# Fitting a minibinder to a nucleoside phosphorylase domain

The surface this binder covers includes a long helix, a hydrophobic patch beside it, and several loops that mix polar and nonpolar side chains. It belongs to a nucleoside phosphorylase domain-containing protein from a Gammaproteobacteria bacterium.

Target sequence: MKRSDQNETPFLIGVLGGTVTTEDTNHTKTAGSSATPFGEPSAALQNLDMGLANVAFMARHGHPHAIAPHDINYRANLWALYEASVSAIIAIYAVGAIRNDLVIGDIVIPDQIIDYTWGREGSFNAKLGLNHFDFSEPFNAVVRQHLISSAKESGHSVHTTATYGCTQGPRLETSAEIERLRRDGCDLVGMTAMPEAALARELNIPFGGICLIVNAAAGRSDGPIRHQEISLAVARNSANLLDIVGRAARALGDILG

The 63-residue minibinder meets it with five strands and a loop.

Starting sequence: DEEVEEVDADVDVEGFSPFFLDVDFFFDDEDELSVEIYFKGNVYVTVVRYGDDVRAYLFRRDR

This is the structural model for those sequences.
């Protein structure tokens, strides 16, 4: 038990997502502390009460949701979390399903990435003087393990492996593009996992992702659409996703330092 | 066991913590899906938009 000294405050966990909390005040501009050497982050960091833990939350698309995936200042966002001294990051993603066993509403904890993006500033090198780093496992094993165990402890079903195909956006992919991603080994398609995962690795911050399937990828839908059934599944699994994140943030905050 | 109830899509969520997923950038009009999640303690209100269909659900989580 590495943090069993009873009187210590839990370590701070960062969460990247596409939304804001009710603590976000409309009268508060991005403060000077939100400025970074790499420009302005998408939003000021917010304290998000997730029930079991309070986390440092970054709304990657800004508040209101206005910043397209290819326009996000990923370096500023990750730097802001670094400056807040977070000990790990959980990134929340909405994704399309490529793999046949994935349906809308499913929760997926990815373990690999293929990067199809271009033109995104993907390194702090000039600031940090960093060299090459190992990226064979782009998601941190400890963060992944706690996401998986938190899902199991709460009785929420998740898929525990997947390759996230990260595309440039903002348009959705053509069906031919999705077939290419499938042949390359992608299970999911989204637009925001890179360069977040790589930047977190440069900062030596453990990083894991958790995904909600929100659509079938282009050309992959093969059944009737029942909006009510899909809406209920998505609603249930969105709430389950937040419960998993809160539990994992609590558990990670107790052990990382 | 969780309890679930479909509620009016204009349900009052004052005092809840909002959370939105990144679905605003999916531009297929017939199949666009967006999700807003509001939570307070063990109560969740989730608003799902699927094209023109808007539905809201209230969940209570038991431990």
């Amino acid at each position: 038990m590495k943090r069993s000294d009873q009187n210590e405050t839990p370590f701070l966990i960062g969460v990247l997502g596409g939304t804001v909390t009710t603590e976000d005040t409309n009268h508060t501009k991005t403060a000077g502390s939100s400025a970074t050497p790499f420009g302005e982050p998408s939003a000021a960091l917010q304290n998000l009460d997730m029930g079991l833990a309070n986390v440092a939350f970054m709304a990657r698309h800004g508040h209101p949701h206005a910043i397209a995936p290819h326009d996000i200042n990923y370096r500023a966002n990750l730097w802001a979390l670094y400056e807040a001294s977070v000990s790990a990051i959980i990134a929340i993603y909405a994704v399309g399903a490529i793999r046949n066993d994935l349906v809308i509403g499913d929760i997926v904890i990815p373990d690999q990435i293929i990067d199809y993006t271009w033109g995104r500033e993907g390194s702090f090198n000039a600031k940090l003087g960093l060299n090459h780093f190992d990226f064979s496992e782009p998601f941190n094993a400890v963060v992944r393990q706690h996401l998986i165990s938190s899902a199991k402890e709460s009785g929420h079903s998740v898929h525990t492996t997947a390759t996230y195909g990260c595309t440039q956006g903002p348009r959705l992919e053509t069906s031919a593009e999705i077939e290419r991603l499938r042949r390359d080994g992608c299970d999911l398609v989204g637009m925001t996992a890179m360069p977040e995962a790589a930047l977190a690795r440069e900062l030596n911050i453990p990083f894991g992702g958790i995904c909600l399937i929100v659509n079938a990828a282009a050309g992959r839908s093969d059944g009737p659409i029942r909006h009510q059934e899909i809406s209920l599944a998505v609603a249930r699994n969105s709430a389950n996703l937040l419960d998993i994140v809160g539990r994992a943030a609590r558990a990670l905050g107790d052990i990382l330092g | 066991d969780e309890e679930v109830e479909e509620v009016d899509a204009d349900v009052d969520v004052e005092g809840f913590s909002p959370f939105f997923l990144d679905v605003d950038f999916f531009f297929d009009d017939e199949d666009e899906l967006s999700v807003e999640i509001y939570f307070k303690g063990n109560v969740y209100v989730t608003v799902v938009r699927y094209g023109d269909d808007v539905r809201a659900y209230l969940f209570r989580r038991d431990r």

All structures and binding effects here are model predictions, so experiments might tell a different story. Each step makes replacements in the working design, the best binder so far. Residues belong to the binder unless marked as the target's.

## The near end of the helix

Step 1 makes p.Arg55Leu in strand 5, where arginine lies against target Gln228 and Ser231. The replacement is computed to be favorable and is kept. Leucine retains only the Gln228 contact. The arginine had no salt bridge to lose, but the contacts do not explain the gain.

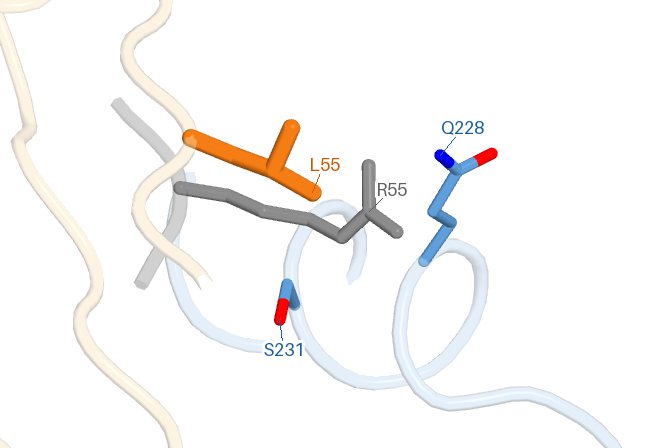
The p.Arg55Leu site, with the old side chain gray, the new one orange, and target Gln228 and Ser231 blue. Only one of the repeated predictions is pictured each time, with dashes for its possible hydrogen bonds; the discussion ignores those that don't recur across predictions.

Step 2 tries p.Tyr50Ile in strand 4, where the ring touches target His227. It outperforms in silico and carries forward. Isoleucine reaches target Ile230 as well as His227, which also gains a hydrogen bond from binder Asp31. A compact, branched side chain may fit this corner more closely.

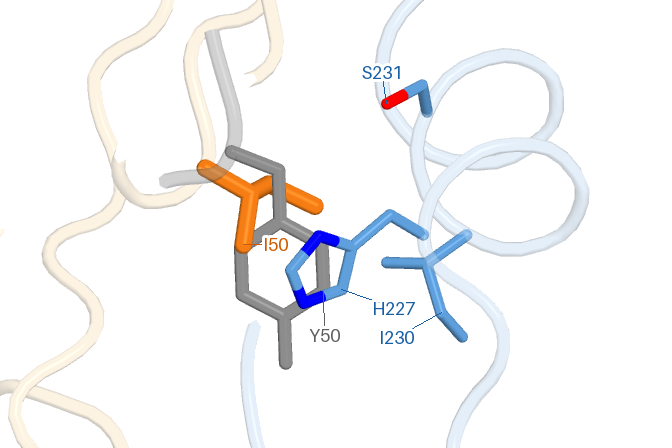
The p.Tyr50Ile site with target His227, Ile230 and Ser231.

## The target loops and the sheet beside them

Step 3 combines p.Val4Phe, p.Phe20Tyr, p.Leu33Glu and p.Val48Ile. Val4 grazes the target helix and Val48 rests on it, Phe20 pairs its backbone with target Thr19, and Leu33 touches target Val214. The set is predicted to be strongly deleterious and is dropped. Tyr20 preserves the pairing, but Glu33 finds no steady partner. Trading a hydrophobic contact for a charge is one plausible cost among the four changes.

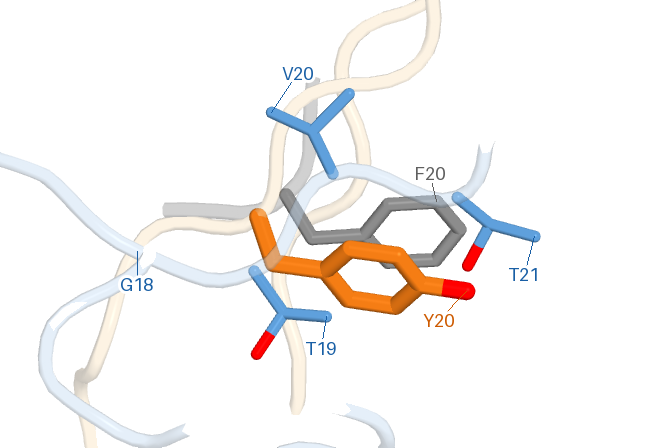
The p.Phe20Tyr site with target Gly18, Thr19, Val20 and Thr21.

Step 4 pairs p.Phe25His with p.Phe59Ile. Loop residue Phe25 sits among target Ala94, Val95, Leu172, Val214 and Asn215, while Phe59 covers target Leu232, Ala235 and Arg236. The pair is predicted to be beneficial, and both stay. His25 hydrogen bonds to target Glu173, and Ile59 touches only target Ala235. Giving that glutamate a polar partner may help, though neither replacement is tested alone.

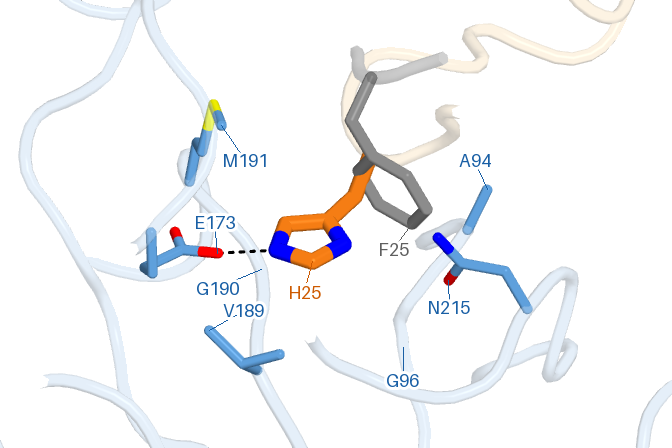
The p.Phe25His site with target Glu173, Val189, Met191 and Asn215.

Step 5 makes p.Phe39Arg and p.Ile50Phe. Phe39, in strand 3, contacts target Leu48, Met50 and Leu242, and Ile50 meets target His227 and Ile230. This variant underperforms in silico and is set aside. Phe50 keeps the same neighbors, while Arg39 exchanges its hydrophobic contacts for a salt bridge to target Asp49, probably a poor trade.

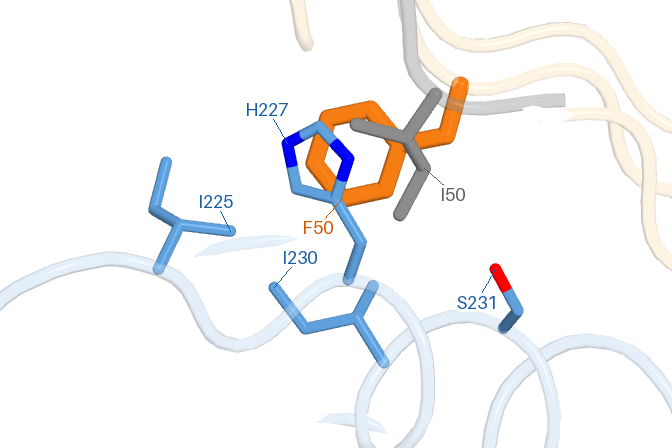
The p.Ile50Phe site with target Ile225, His227 and Ile230.

Step 6 tests p.Pro18Lys in strand 2, where proline touches target Val20. It is computed to be unfavorable, so proline stays. Lysine meets target Thr21 instead, and Asp22 loses a contact with target Gly18. These small shifts offer no clear explanation.

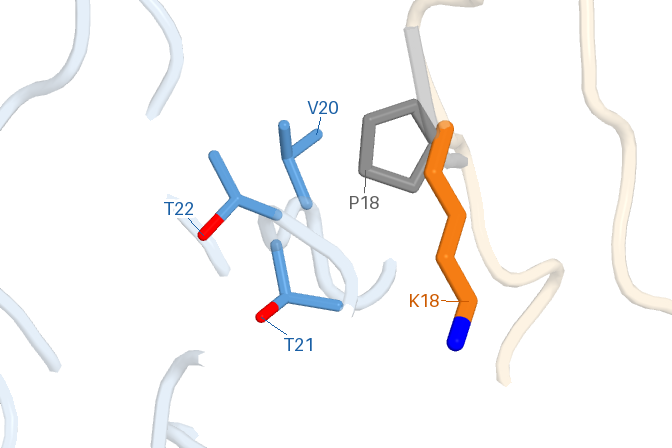
The p.Pro18Lys site with target Val20, Thr21 and Thr22.

Step 7 tries p.Pro18Ile at the same contact with target Val20. It is predicted to be deleterious and is discarded. Ile18 gains a backbone hydrogen bond to target Thr21, but Phe26 loses target Val214 and Asn215. The local gain may come at the expense of the binder's loop.

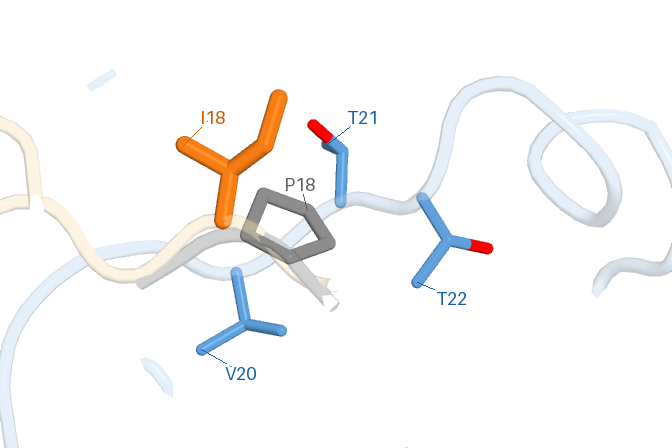
The p.Pro18Ile site with target Val20, Thr21 and Thr22.

## The pocket and the length of the helix

Step 8 combines p.Leu21Arg, p.Tyr57Thr, p.Arg61Lys and p.Arg63Lys. Leu21 touches target Ala94, Tyr57 lies along the helix, Arg61 hydrogen bonds to target His156 and Asn240, and Arg63 forms a salt bridge with target Asp243. The combination is computed to be highly unfavorable and is dropped. The binder cannot be placed reliably, so its new contacts are unknown. Putting a charge into the nonpolar setting of position 21 is one possible cause.

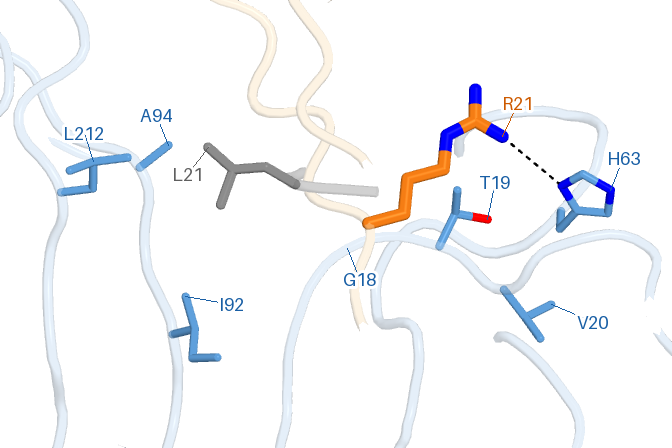
The p.Leu21Arg site with target Val20, Ile92, Ala94 and Leu212.

Step 9 brings p.His25Tyr, p.Glu32Ser, p.Ile50Tyr and p.Arg61Ile. His25 bonds to target Glu173, Glu32 has no lasting partner, and Ile50 and Arg61 hold opposite ends of the helix. The variant underperforms badly in silico and is not kept. No trustworthy binding geometry emerges. Tyrosine might crowd the pocket at 25, and at 50 it undoes an earlier gain.

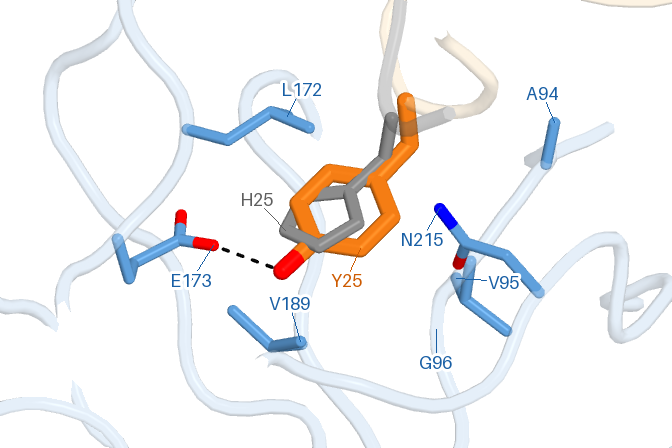
The p.His25Tyr site with target Val95, Leu172, Glu173 and Val189.

Step 10 makes p.Glu2Met, p.Ser17Thr, p.Phe20Glu and p.Val23Ile. Glu2 forms a salt bridge with target Arg236, and Phe20 rests against target Thr19 and Thr22. Ser17 only brushes target Asp49, as Val23 does target Ala94 and Val214. The set is predicted to be beneficial and enters the working design. Met2 lies against target Arg236, Thr17 stays peripheral, and Ile23 makes fuller contact with target Val214, perhaps through its extra carbon. Glu20 keeps the backbone bond to target Thr19, which evidently needs no aromatic ring.

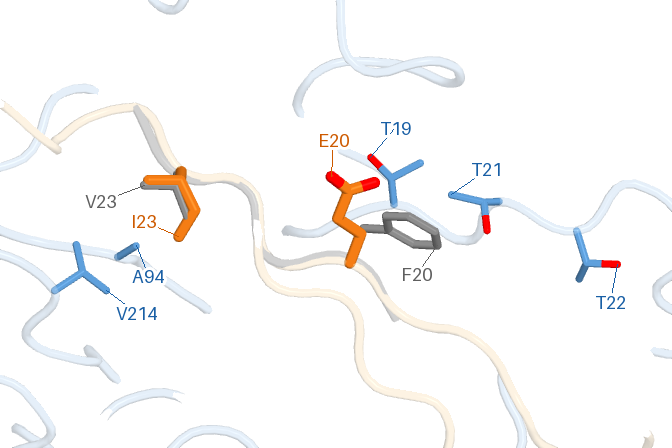
The p.Phe20Glu and p.Val23Ile sites with target Thr19, Thr22, Ala94 and Val214.

Step 11 applies p.Leu55Arg, where leucine now touches target Gln228 and Ser231. It is predicted to be neutral, and leucine remains. Arginine touches the same pair, probably through its aliphatic stem. Leucine's earlier advantage seems to depend on the surrounding sequence.

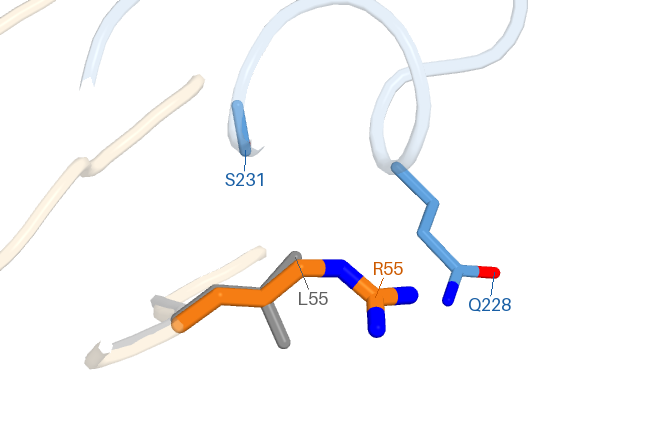
The p.Leu55Arg site with target Gln228 and Ser231.

## Along strand 2

Step 12 tests p.Thr17Tyr, where threonine only skims target Leu48 and Asp49. The replacement is computed to be unfavorable and is dropped. Tyrosine hydrogen bonds to target His27, while Phe39 loses target Met50. The larger side chain may disturb the neighboring hydrophobic patch.

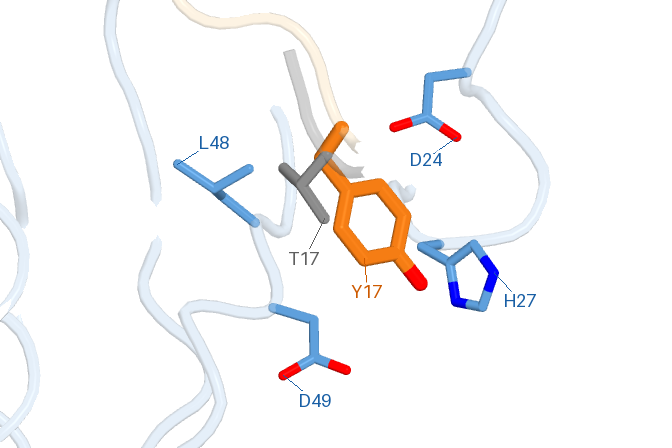
The p.Thr17Tyr site with target Asp24, His27, Leu48 and Asp49.

Step 13 repeats p.Pro18Lys, with proline now against target Thr22. This time it is predicted to be neutral, and the working design is unchanged. Lys18 gains a backbone hydrogen bond to target Thr21 while Asp22 loses its bond to target Gly18, so the effects may cancel.

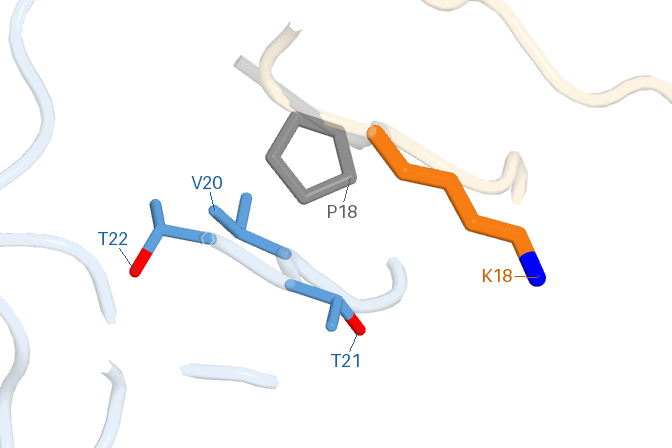
The p.Pro18Lys site beside target Val20, Thr21 and Thr22.

## The helix face and the binder's loop

Step 14 combines p.Pro18Gln, p.Phe27Pro, p.Tyr44Val and p.Tyr57Glu. The first three original residues touch target Thr22, Leu172 and Ala239, respectively, and Tyr57 spans target Ser231, Leu232 and Ala235. The set is predicted to be strongly deleterious and is discarded. With no dependable model of the complex, the cause is uncertain, though removing three aromatic rings could cost much nonpolar contact.

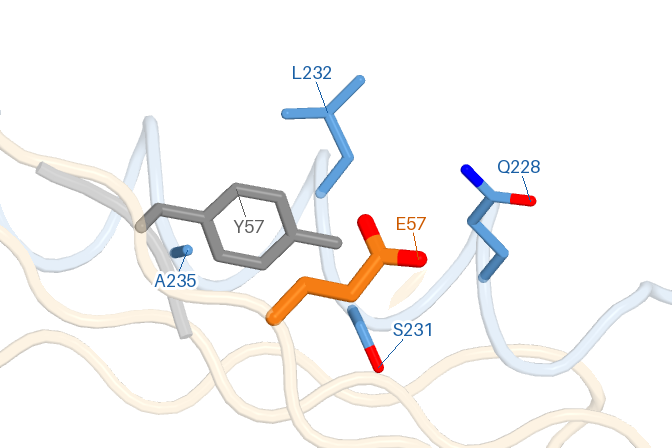
The p.Tyr57Glu variant laid onto the earlier design's pose, with target Gln228, Ser231, Leu232 and Ala235.

Step 15 tries p.Tyr57Thr alone. Besides covering that stretch of helix, the tyrosine hydrogen bonds to the backbone of target Leu232. The variant underperforms in silico, so tyrosine stays. Threonine makes no consistent target contact and is probably too short to span the gap.

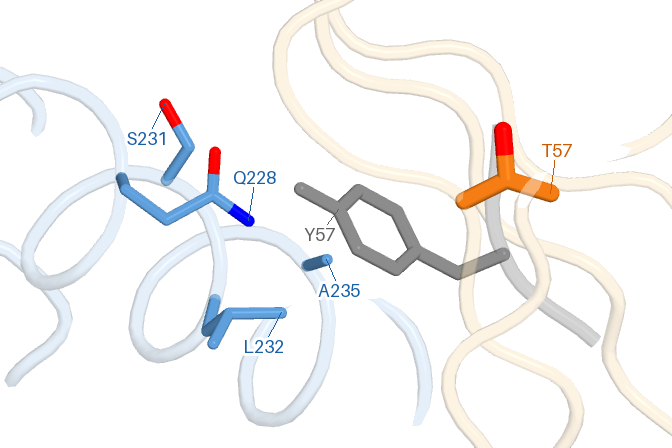
The p.Tyr57Thr site with target Gln228, Ser231, Leu232 and Ala235.

Step 16 makes p.His25Arg, p.Thr46Val, p.Leu55Arg and p.Arg61Ile. His25 hydrogen bonds to target Glu173, Thr46 touches target Ala235, and Leu55 meets target Gln228 and Ser231. Arg61 has several polar partners, including target Asp243, but sits near the like charge of target Arg247. The combination is computed to be favorable and is adopted.

Arg25 forms a salt bridge with target Glu173 and lies among target Val95, Leu172, Val189 and Val214. Its long stem and charged tip plausibly suit a greasy pocket that holds an acid. Ile61 contacts target His156, Ala239 and Asp243, giving up polar bonds but perhaps easing repulsion. Val46 and Arg55 keep their predecessors' neighbors. No single replacement can take the credit.

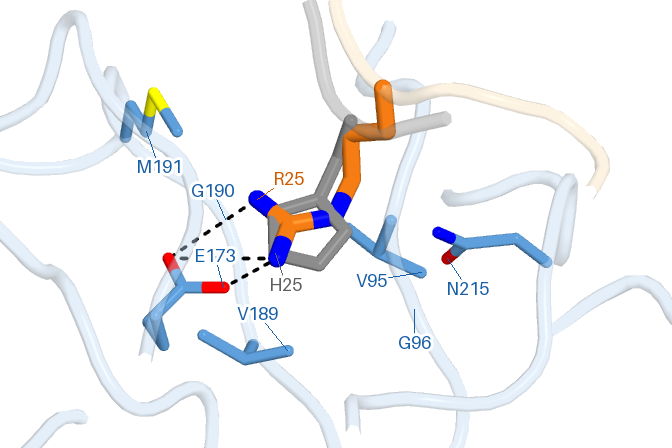
The p.His25Arg site with target Val95, Glu173, Val189 and Asn215.

## What this surface asks of a binder

Step 16 gives the best design overall, predicted to be far better than the start and with a confidently modelled interface.

Final sequence: DMEVEEVDADVDVEGFTPFELDIDRFFDDEDELSVEIYFKGNVYVVVVRIGDDVRAYLIRIDR

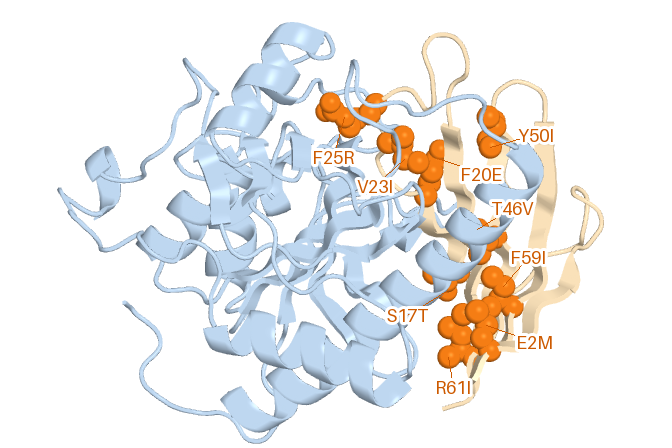
The final complex, with the target pale blue, the binder pale orange, and side chains that differ from the start as orange spheres.

The predictions favor a largely nonpolar sheet against the target helix. Val46, Val48, Ile50 and Ile59 supply compact side chains, while Tyr57 provides reach and a hydrogen bond. Single replacements support isoleucine over tyrosine at 50 and tyrosine over threonine at 57. Beside the helix, Phe19, Ile37 and Phe39 cover the hydrophobic patch around target Leu242.

In the loops, the favored designs pair the backbone of position 20 with target Thr19 and set aliphatic side chains at 23 and 33 against target Val214. They also offer target Glu173 a hydrogen bond donor or positive charge from position 25, although that evidence comes from grouped replacements. Position 55 accepts leucine or arginine in the later designs, and nothing tried improves on Pro18.

The predictions argue against a bulky ring at 17 and a short side chain at 57. More tentatively, they discourage charges at the hydrophobic positions 21, 33 and 39. An added hydrogen bond or salt bridge does not by itself improve predicted binding, particularly when nonpolar contacts are lost along the way.